How does an antibody grip a surface where exposed hydrophobic side chains lie close to polar and acidic ones? The target, a DUF3303 domain-containing protein from the Terrabacteria group, poses that problem. One helical stretch presents A31, T32, E34, A35 and N36, followed by strand residues D38 and N39. Another, just after D60, presents T62, Q63, M66, W69 and P70. A binder has to cover the nonpolar parts without leaving buried polar groups unpaired.

Target sequence: MLFHITHRHDESTCPLHDEELGNATFGTVLATLEANVDNVIGAWTDPAGHRVFFVVEASDATQILMGLWPIIPAGTADIVPVLDTAKMLAAREEKLKS

Starting antibody Fv: VH: QVQLQESGPGLVAPSQSLSITCTVSGFSLTNKLLNWVRQPPGKGLEWLGMIAVSGSTSYNSALKSRLSISKDNSKSQVFLKMNSLHTDDTARYYCARTQKGGASYWGQGTTLTVSS VL: DIVLTQSPASLSASVGETVTITCRASGNVDIFLAWYQQKQGKSPQLLVYYAYKLVDGVPSRFSGSGSGTQYSLKINSLQPDDFGSYYCQHQWGGLGTFGGGTKLEIK

Here is the predicted structure of the unmutated complex.
Amino acid sequence: MLFHITHRHDESTCPLHDEELGNATFGTVLATLEANVDNVIGAWTDPAGHRVFFVVEASDATQILMGLWPIIPAGTADIVPVLDTAKMLAAREEKLKS
Amino acid sequence: QVQLQESGPGLVAPSQSLSITCTVSGFSLTNKLLNWVRQPPGKGLEWLGMIAVSGSTSYNSALKSRLSISKDNSKSQVFLKMNSLHTDDTARYYCARTQKGGASYWGQGTTLTVSS
Amino acid sequence: DIVLTQSPASLSASVGETVTITCRASGNVDIFLAWYQQKQGKSPQLLVYYAYKLVDGVPSRFSGSGSGTQYSLKINSLQPDDFGSYYCQHQWGGLGTFGGGTKLEIK
Repeated sequence: MLFHITHRHDESTCPLHDEELGNATFGTVLATLEANVDNVIGAWTDPAGHRVFFVVEASDATQILMGLWPIIPAGTADIVPVLDTAKMLAAREEKLKS
Repeated sequence: QVQLQESGPGLVAPSQSLSITCTVSGFSLTNKLLNWVRQPPGKGLEWLGMIAVSGSTSYNSALKSRLSISKDNSKSQVFLKMNSLHTDDTARYYCARTQKGGASYWGQGTTLTVSS
Repeated sequence: DIVLTQSPASLSASVGETVTITCRASGNVDIFLAWYQQKQGKSPQLLVYYAYKLVDGVPSRFSGSGSGTQYSLKINSLQPDDFGSYYCQHQWGGLGTFGGGTKLEIK
């Protein structure tokens, strides 16, 4: 199952100018996601906006929590189940033909 | 189906270098983290290091100065290199894929003997 | 680095008995703890992940428990196929470690 994840922090928790903190949090989260979720489809950073974005596959909610563990203290995550748009459109097209 | 297969030289002299290859199939190295683990004869498992999807690596701190892990995504291969071999490096070497915080898929391992 | 201390190092038990193997971490591992079974001459097999979750196909007589620094693997009603070596493992943030192992032998 696909999930779109937005993690947001703010100026008070931002590790951008703190090498040790940054390495322990955002420098660690990709490897931690890779070790826990079924697949990491993509990851993107918006440093000026204090956001990080992920798309992952997971089958167990614990996988996502444990994958995000390094950055949970730094901010909050919005976790939204999503569909592959091309597959969703293809399934809709097949149903409308019946 | 997920498969991992290790291949290596079998026998190496002390002070030489080791190179072992893990060839994977049934998944992409652009999507999964891999580990190297070894087991000396009659002894326990020892984690050696890992390579992340990005190519970033981490190593067992006791062995870090002698280890190098790399990969070639296009060949579906992960490489373990170890310098300055000792007889204590005699072991079975495994590659393993981690998912859900544990190594769910293991190769059969390849035996390295370090002897004169 | 986290150090995992398993006990006992070896254990003799009879078919039908219940055994418990423990794994103590030198620091908090927050349920990032796995258990493996290894039979003679075979690759390790993952039994338990996230401290308490069984891999699909693992018999329910196996159970993992614990939190923080103290973890256990319990095997109820031992079967002949359960004898072998058991390892705990912690991996987090790209770093990993194994416990020293527990050899479970038939009495």

All structures and binding effects here come from computation, and none has been measured. Numbering runs sequentially along each chain. Each candidate is made from, and compared with, the reference, meaning the best design so far.

Q: What does heavy-chain N31->Y + T98->K do, in CDR-H1 and CDR-H3?

A: Predicted binding is reduced. In the reference, heavy-chain N31 rests against target N39 and heavy-chain T98 against target A35. The candidate has no reliable pose, so its contacts are unknown. A long, charged lysine may be a poor partner for alanine's methyl group, but the tyrosine could also be responsible.

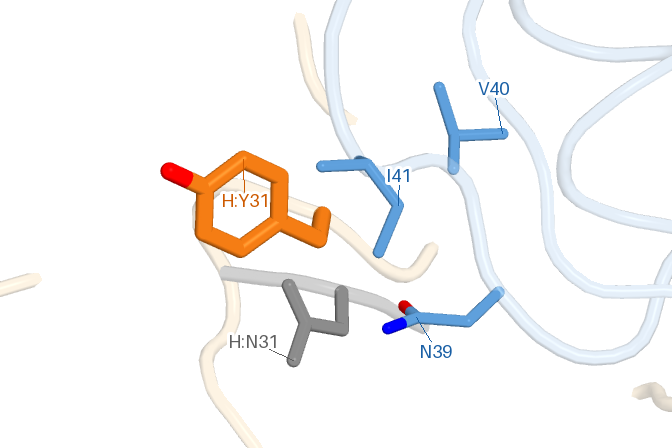
Heavy-chain N31->Y near target N39, V40 and I41, with the old side chain gray, the new one orange and target residues blue. Here and below, any dashes link polar atoms that lie close in one sampled model; the text counts only contacts that most of the models share.

Q: How does light-chain F32->E + Y50->P fare, in CDR-L1 and CDR-L2?

A: It comes out behind in the prediction. Light-chain F32 covers target M66 and W69, while light-chain Y50 hydrogen-bonds to target N36 and lies against T62, Q63 and M66. No dependable pose emerges. Glutamate would bring charge to a hydrophobic patch, and proline has neither tyrosine's reach nor its hydroxyl.

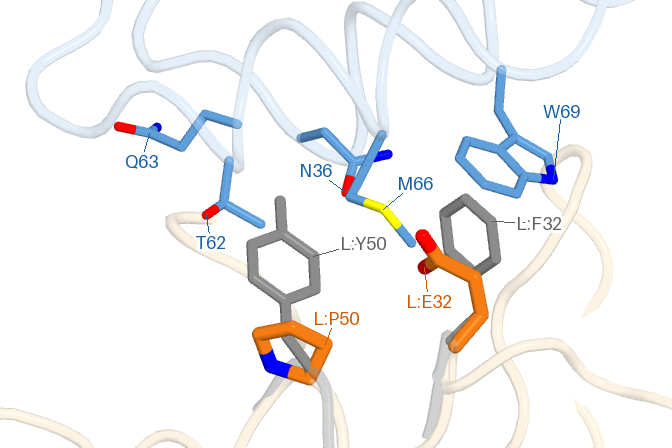
Light-chain F32->E + Y50->P, overlaid on the earlier pose, with target N36, M66 and W69.

Q: What follows from light-chain I31->F + W92->Y, in CDR-L1 and CDR-L3?

A: Predicted binding is improved, and this becomes the reference. Light-chain W92 lay against target P70, whereas the tyrosine reaches T32, W69 and P70, linking both helical stretches. Light-chain F31 only grazes target M66, which the isoleucine contacted more fully. The tyrosine therefore looks the likelier contributor, though neither substitution is tested alone.

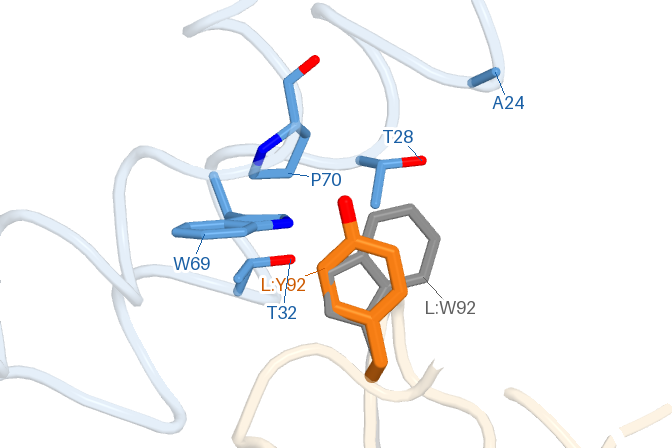
Light-chain W92->Y among target T32, W69 and P70.

Q: What about heavy-chain L33->M + A52->R + light-chain Y50->N + Y52->S?

A: The set is predicted to weaken binding, and its placement is uncertain. In the reference, heavy-chain L33 touches target E34, heavy-chain A52 skims it, and light-chain Y52 skims target T62. Asparagine can hydrogen-bond, but is probably too short to replace the broad coverage of light-chain Y50. Arginine near the target's glutamate, attractive on paper, does not rescue the combination.

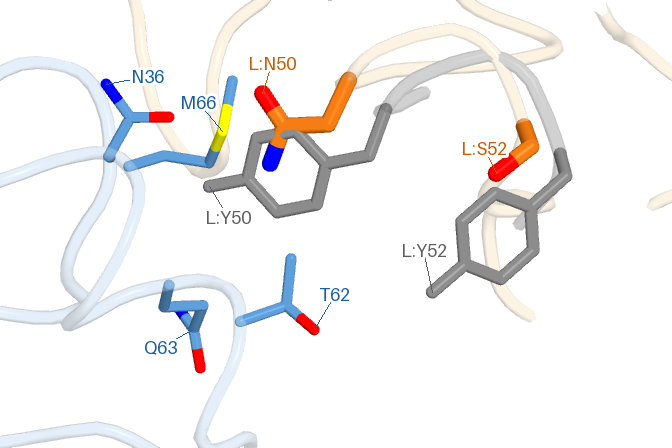
Light-chain Y50->N + Y52->S beside target N36, T62, Q63 and M66.

Q: Where does light-chain F32->V + Y92->F land?

A: Far behind in the prediction, without a trustworthy pose. Both original rings contact target W69. Valine is hydrophobic but may be too small to span target M66 and W69, while phenylalanine keeps the ring at light-chain 92 and drops its hydroxyl. The two effects cannot be separated.

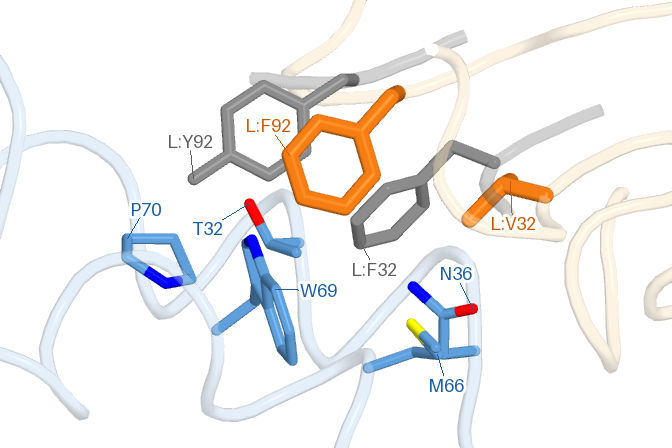
Light-chain F32->V + Y92->F with target T32, M66, W69 and P70.

Q: What happens with heavy-chain S54->K, in CDR-H2, + light-chain F32->Y?

A: They are predicted to destabilize the complex. Heavy-chain S54 has only marginal contact with target E34, so lysine might have found a charge partner there. Tyrosine adds a polar group to the ring covering target M66 and W69, which may carry a cost. With the pose unresolved, neither idea can be checked.

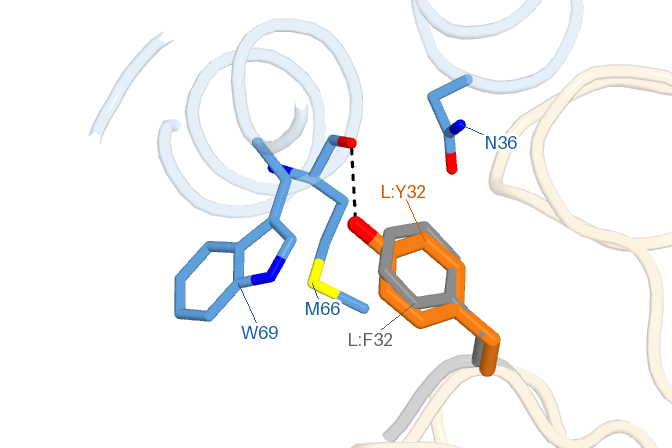
Light-chain F32->Y near target N36, M66 and W69.

Q: How does heavy-chain K32->R + light-chain Y50->R compare?

A: Predicted binding is reduced. Heavy-chain K32 hydrogen-bonds to the backbone of target D38, and arginine keeps its charge but changes the donor geometry. At light-chain 50, a flexible cation replaces the ring lying over target T62, Q63 and M66. The model cannot place this candidate firmly, and either change may be why.

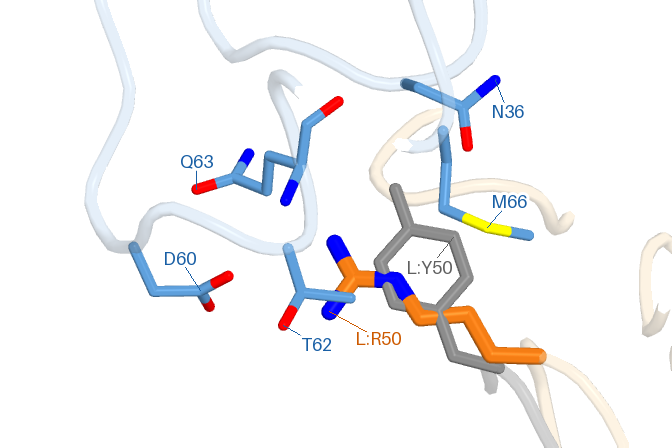
Light-chain Y50->R with target N36, D60, T62, Q63 and M66.

Q: What is the effect of heavy-chain T98->Y + G101->D + light-chain F31->M + G93->S?

A: Predicted binding is greatly reduced, and no clear pose remains. Heavy-chain T98 sits against target A35, and the backbone of heavy-chain G101 hydrogen-bonds to target A35 and N36. So close an approach may not accommodate a large ring or a carboxylate. The light-chain substitutions replace residues in only faint contact, F31 with target M66 and G93 with target T28 and T32.

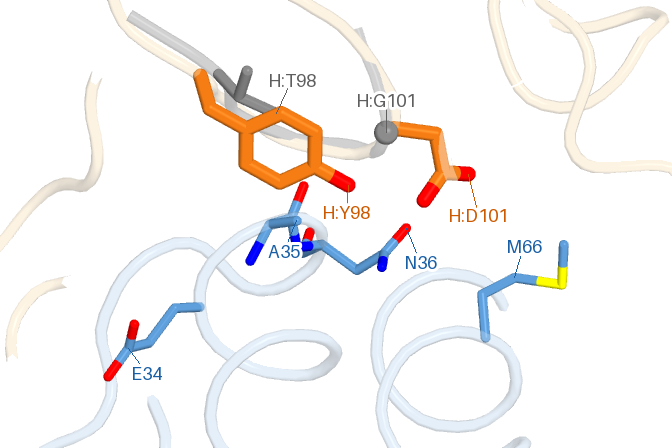
Heavy-chain T98->Y + G101->D, overlaid on the earlier pose, near target E34, A35 and N36.

Q: And heavy-chain N31->H + V53->H + light-chain D30->W + Y50->L?

A: This candidate is predicted to weaken binding sharply. Heavy-chain N31 only brushes target N39 in this reference, but heavy-chain V53 meets target E34 through packing and a backbone hydrogen bond, and light-chain D30 hydrogen-bonds to target W69. Tryptophan cannot accept a bond as aspartate does, and leucine cannot supply tyrosine's bond to target N36. Those losses are plausible causes, although the new pose is undetermined.

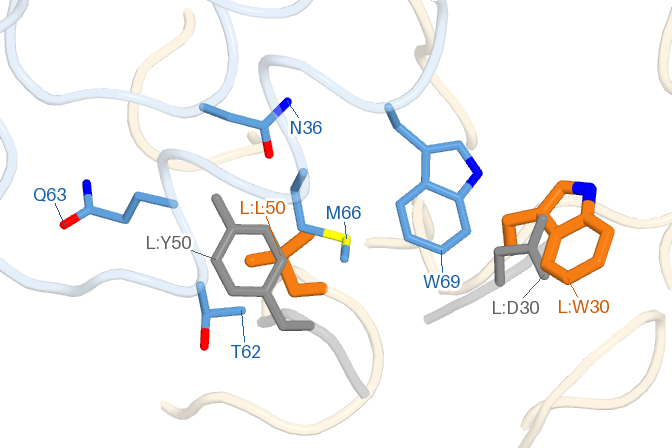
Light-chain D30->W + Y50->L with target N36, M66 and W69.

Q: What comes of heavy-chain T98->V + Q99->L + K100->N, all in CDR-H3, + light-chain F31->Y?

A: The candidate comes out ahead in the prediction, and all its substitutions are carried forward. Heavy-chain V98 keeps threonine's shape and its contact with target A35, now with a fully nonpolar side chain. Heavy-chain N100 retains the backbone bond to target A35, loses the one to N36, and hydrogen-bonds to Q63, which lysine merely leaned against.

Heavy-chain L99 gives up glutamine's bond to target D38 for light contacts along A35 to D38 and with Q63. Light-chain Y31 still just grazes target M66. Better-matched chemistry at heavy-chain 98 and 100 may outweigh the lost bonds.

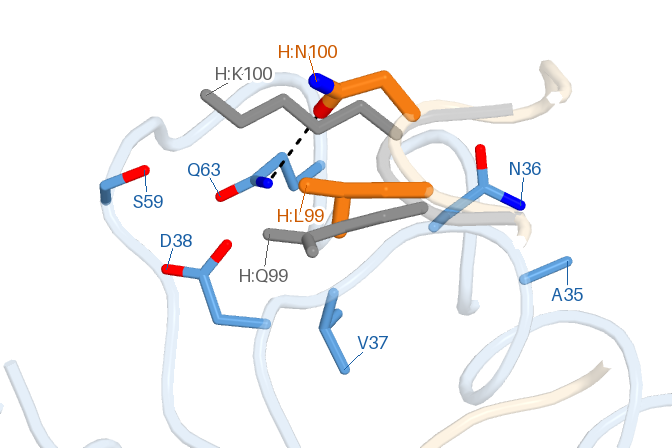
Heavy-chain Q99->L + K100->N beside target A35, N36, D38 and Q63.

Q: How does heavy-chain S54->D + N100->F turn out?

A: It is predicted to destabilize the complex severely, and yields no settled pose. Phenylalanine cannot make asparagine's hydrogen bond to target Q63, and its bulk could disturb the backbone pairing with A35. Aspartate at heavy-chain 54 would also put negative charge near target E34.

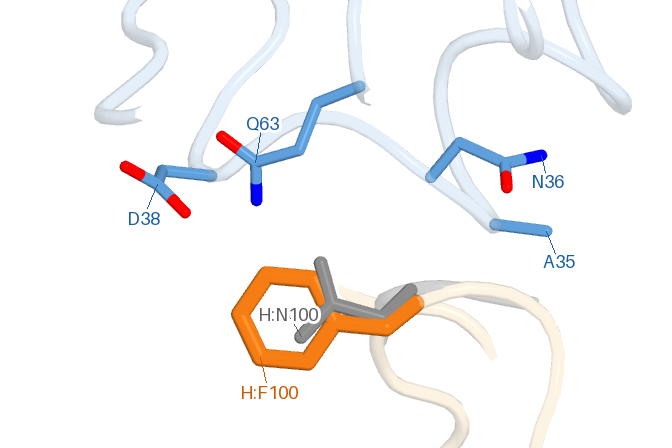
Heavy-chain N100->F, overlaid on the earlier pose, with target A35, N36, D38 and Q63.

Q: What does heavy-chain A52->T + V53->A + S56->G + G101->S do?

A: Predicted binding is much reduced. In the reference, heavy-chain A52 skims target E34, S56 has no lasting contact, and G101 bonds through its backbone to target A35 and N36. Shortening heavy-chain V53 might cost its packing against target E34. There is no firm pose to confirm that, and a group's result does not condemn every member.

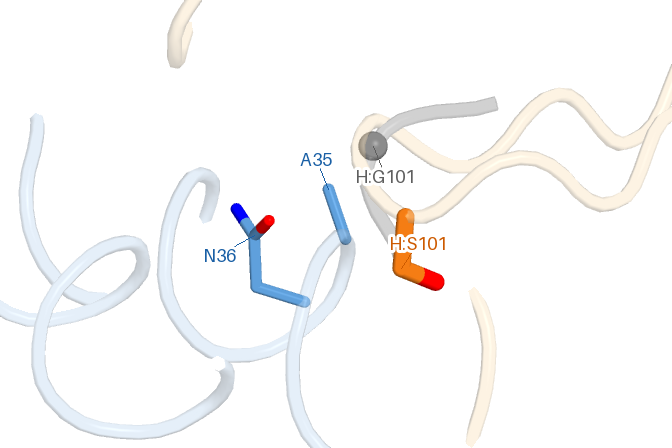
Heavy-chain G101->S next to target A35 and N36.

Q: What about heavy-chain A52->T + light-chain G94->Y, in CDR-L3?

A: The pair is predicted to strengthen binding and becomes the reference. Light-chain G94 had no steady contact, but tyrosine lays its ring against target A31, and neighboring light-chain G93 gains a backbone hydrogen bond to target T32. Heavy-chain T52 lightly touches target A31 as well as E34. Covering the exposed alanine probably helps, and the threonine is evidently tolerated in this setting.

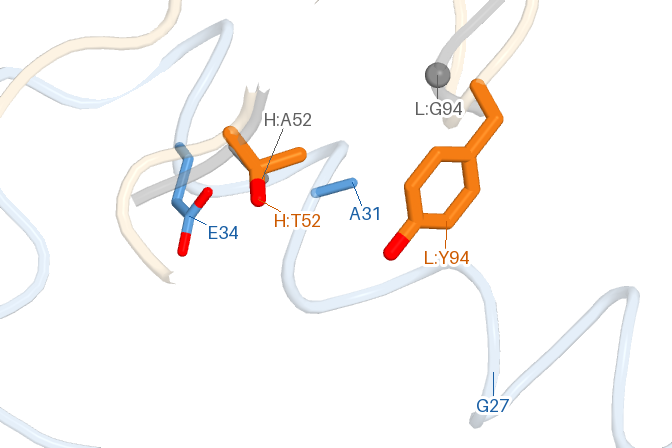
Light-chain G94->Y + heavy-chain A52->T around target G27, A31 and E34.

Q: How does heavy-chain N31->Q + L33->V + S58->G + G101->S fare?

A: Predicted binding is improved, so the reference takes on the whole set. Heavy-chain S101 preserves glycine's backbone bonds to target A35 and N36 and adds a side-chain bond to N36. Heavy-chain V33 contacts target E34 and A35, where leucine in the preceding reference met A35, and heavy-chain T52 settles against target A31. Heavy-chain Q31 keeps the contact with target N39, and position 58 stays out of contact.

A small hydroxyl seems to suit heavy-chain 101, though credit is shared. Both S101 and T52 belonged to an earlier losing candidate, which casts suspicion on their companions there, heavy-chain V53->A and S56->G.

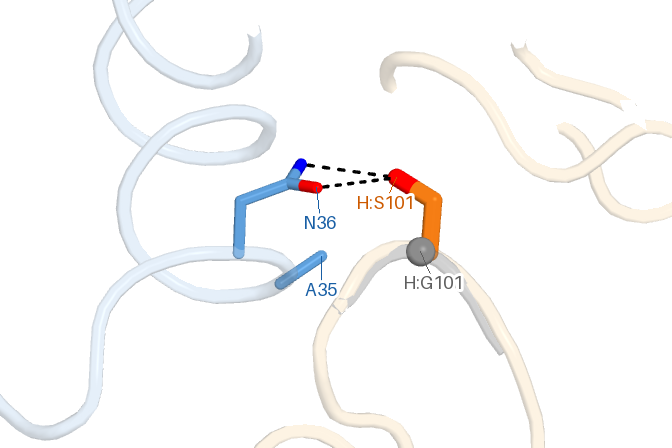
Heavy-chain G101->S alongside target A35 and N36.

Q: What follows from heavy-chain V53->T + light-chain F32->Y + Y92->D + G93->R?

A: The candidate falls far behind in the prediction. Yet it makes new hydrogen bonds: heavy-chain T53 to target E34, light-chain Y32 to the backbone of target M66, and light-chain R93 to the backbone of target A24. The arginine also contacts target T28 and P70.

However, light-chain D92 loses tyrosine's packing against target W69 and P70 and scarcely reaches T32. Light-chain 32 also loses target T32, as does the backbone bond from light-chain 93. The new polar contacts apparently cannot repay these losses.

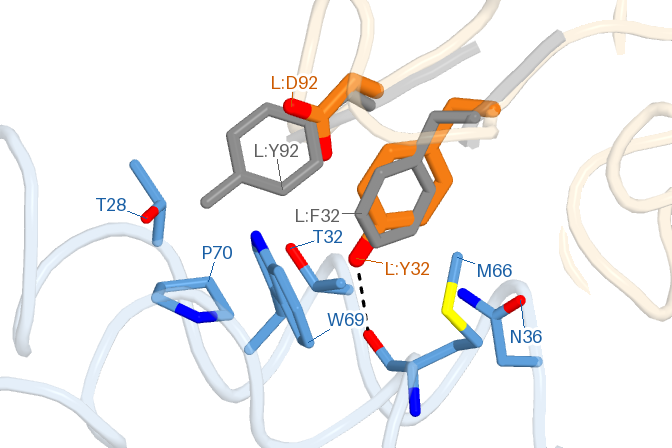
Light-chain F32->Y + Y92->D among target T32, M66, W69 and P70.

Q: Where does heavy-chain T52->Y + light-chain D30->L + F32->V + Y94->F land?

A: It is predicted to weaken binding greatly, and its position on the target is unclear. Leucine cannot make light-chain D30's hydrogen bond to target W69, and valine removes the ring over target T32, M66 and W69. Heavy-chain T52 and light-chain Y94 both contact target A31, where an extra ring might cause crowding.

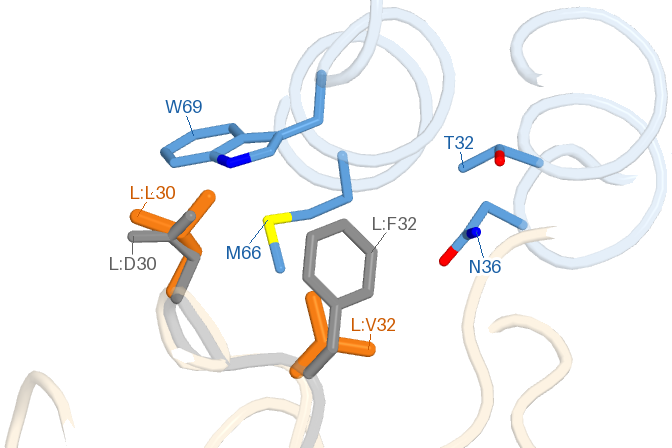
Light-chain D30->L + F32->V, overlaid on the earlier pose, with target T32, M66 and W69.

Q: What happens with light-chain F32->W + Y92->Q?

A: Predicted binding drops steeply. Light-chain W32 contacts the same target residues as phenylalanine did: T32, M66 and W69. Light-chain Q92, though, loses target T32 and P70 and only brushes W69. This suggests that the ring at light-chain 92 matters, although a cost from tryptophan is not excluded.

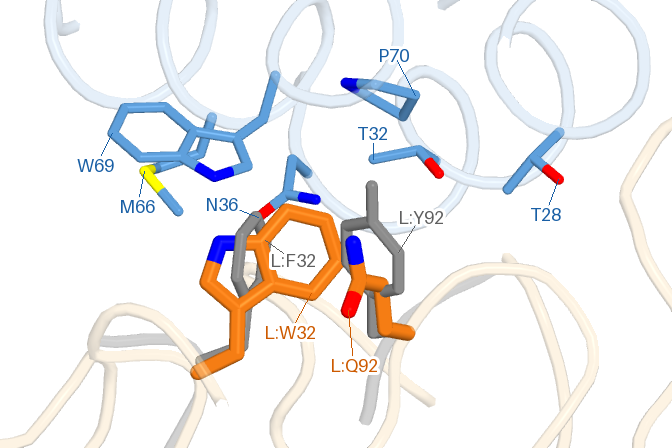
Light-chain F32->W + Y92->Q near target T32, M66, W69 and P70.

Q: What is the effect of heavy-chain T52->K + L99->H?

A: The pair is predicted to destabilize the complex markedly, leaving no credible pose. Lysine puts a long, charged chain where threonine fitted against target A31. Histidine brings a polar ring where leucine lightly touched target A35 to D38 and Q63. Either could disrupt the fit.

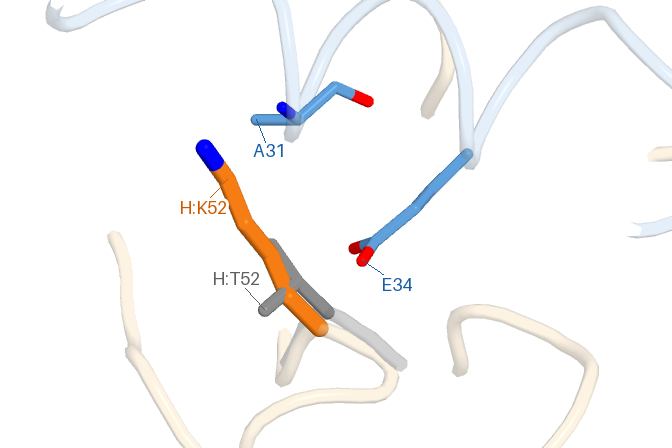
Heavy-chain T52->K, overlaid on the earlier pose, beside target A31 and E34.

The best design overall is the reference established by heavy-chain N31->Q + L33->V + S58->G + G101->S. It also carries heavy-chain A52->T + T98->V + Q99->L + K100->N and light-chain I31->Y + W92->Y + G94->Y. It comes out far ahead of the start in the prediction, with a confidently modelled interface.

Final sequence: VH: QVQLQESGPGLVAPSQSLSITCTVSGFSLTQKVLNWVRQPPGKGLEWLGMITVSGSTGYNSALKSRLSISKDNSKSQVFLKMNSLHTDDTARYYCARVLNSGASYWGQGTTLTVSS VL: DIVLTQSPASLSASVGETVTITCRASGNVDYFLAWYQQKQGKSPQLLVYYAYKLVDGVPSRFSGSGSGTQYSLKINSLQPDDFGSYYCQHQYGYLGTFGGGTKLEIK

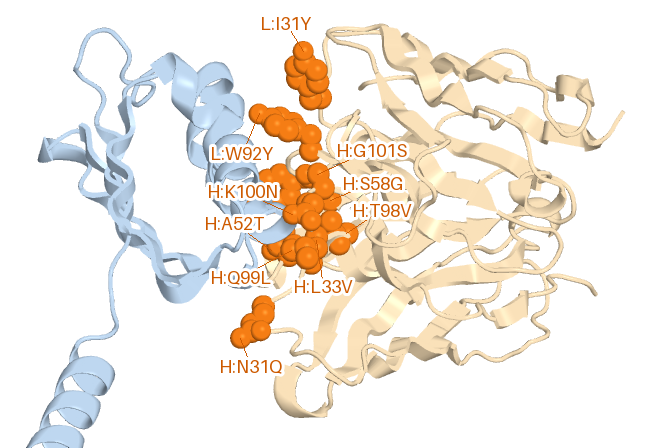
The whole final complex, with the target pale blue, the binder pale orange and side chains that differ from the start as orange spheres.

Since substitutions always came in groups, preferences at single positions remain inferences. The predictions favor aromatic cover from the light chain: F32 and Y92 over the target patch of T32, M66, W69 and P70, Y94 against target A31, and Y50 bonding to target N36 while covering T62 and M66. Polar partners border these rings, with light-chain D30 bonding to target W69 and light-chain K53 forming a salt bridge with target D60.

From the heavy chain, they favor compact side chains against target A31, E34 and A35, namely V33, T52, V53 and V98. Small, neutral polar residues at heavy-chain 100 and 101 pair their backbones with target A35 and bond to Q63 and N36, while heavy-chain K32 holds the backbone of target D38.

The predictions argue against removing the rings at light-chain 32, 50 and 92, putting bulky or charged residues at heavy-chain 52, 98 or 101, and trading broad nonpolar packing for extra hydrogen bonds.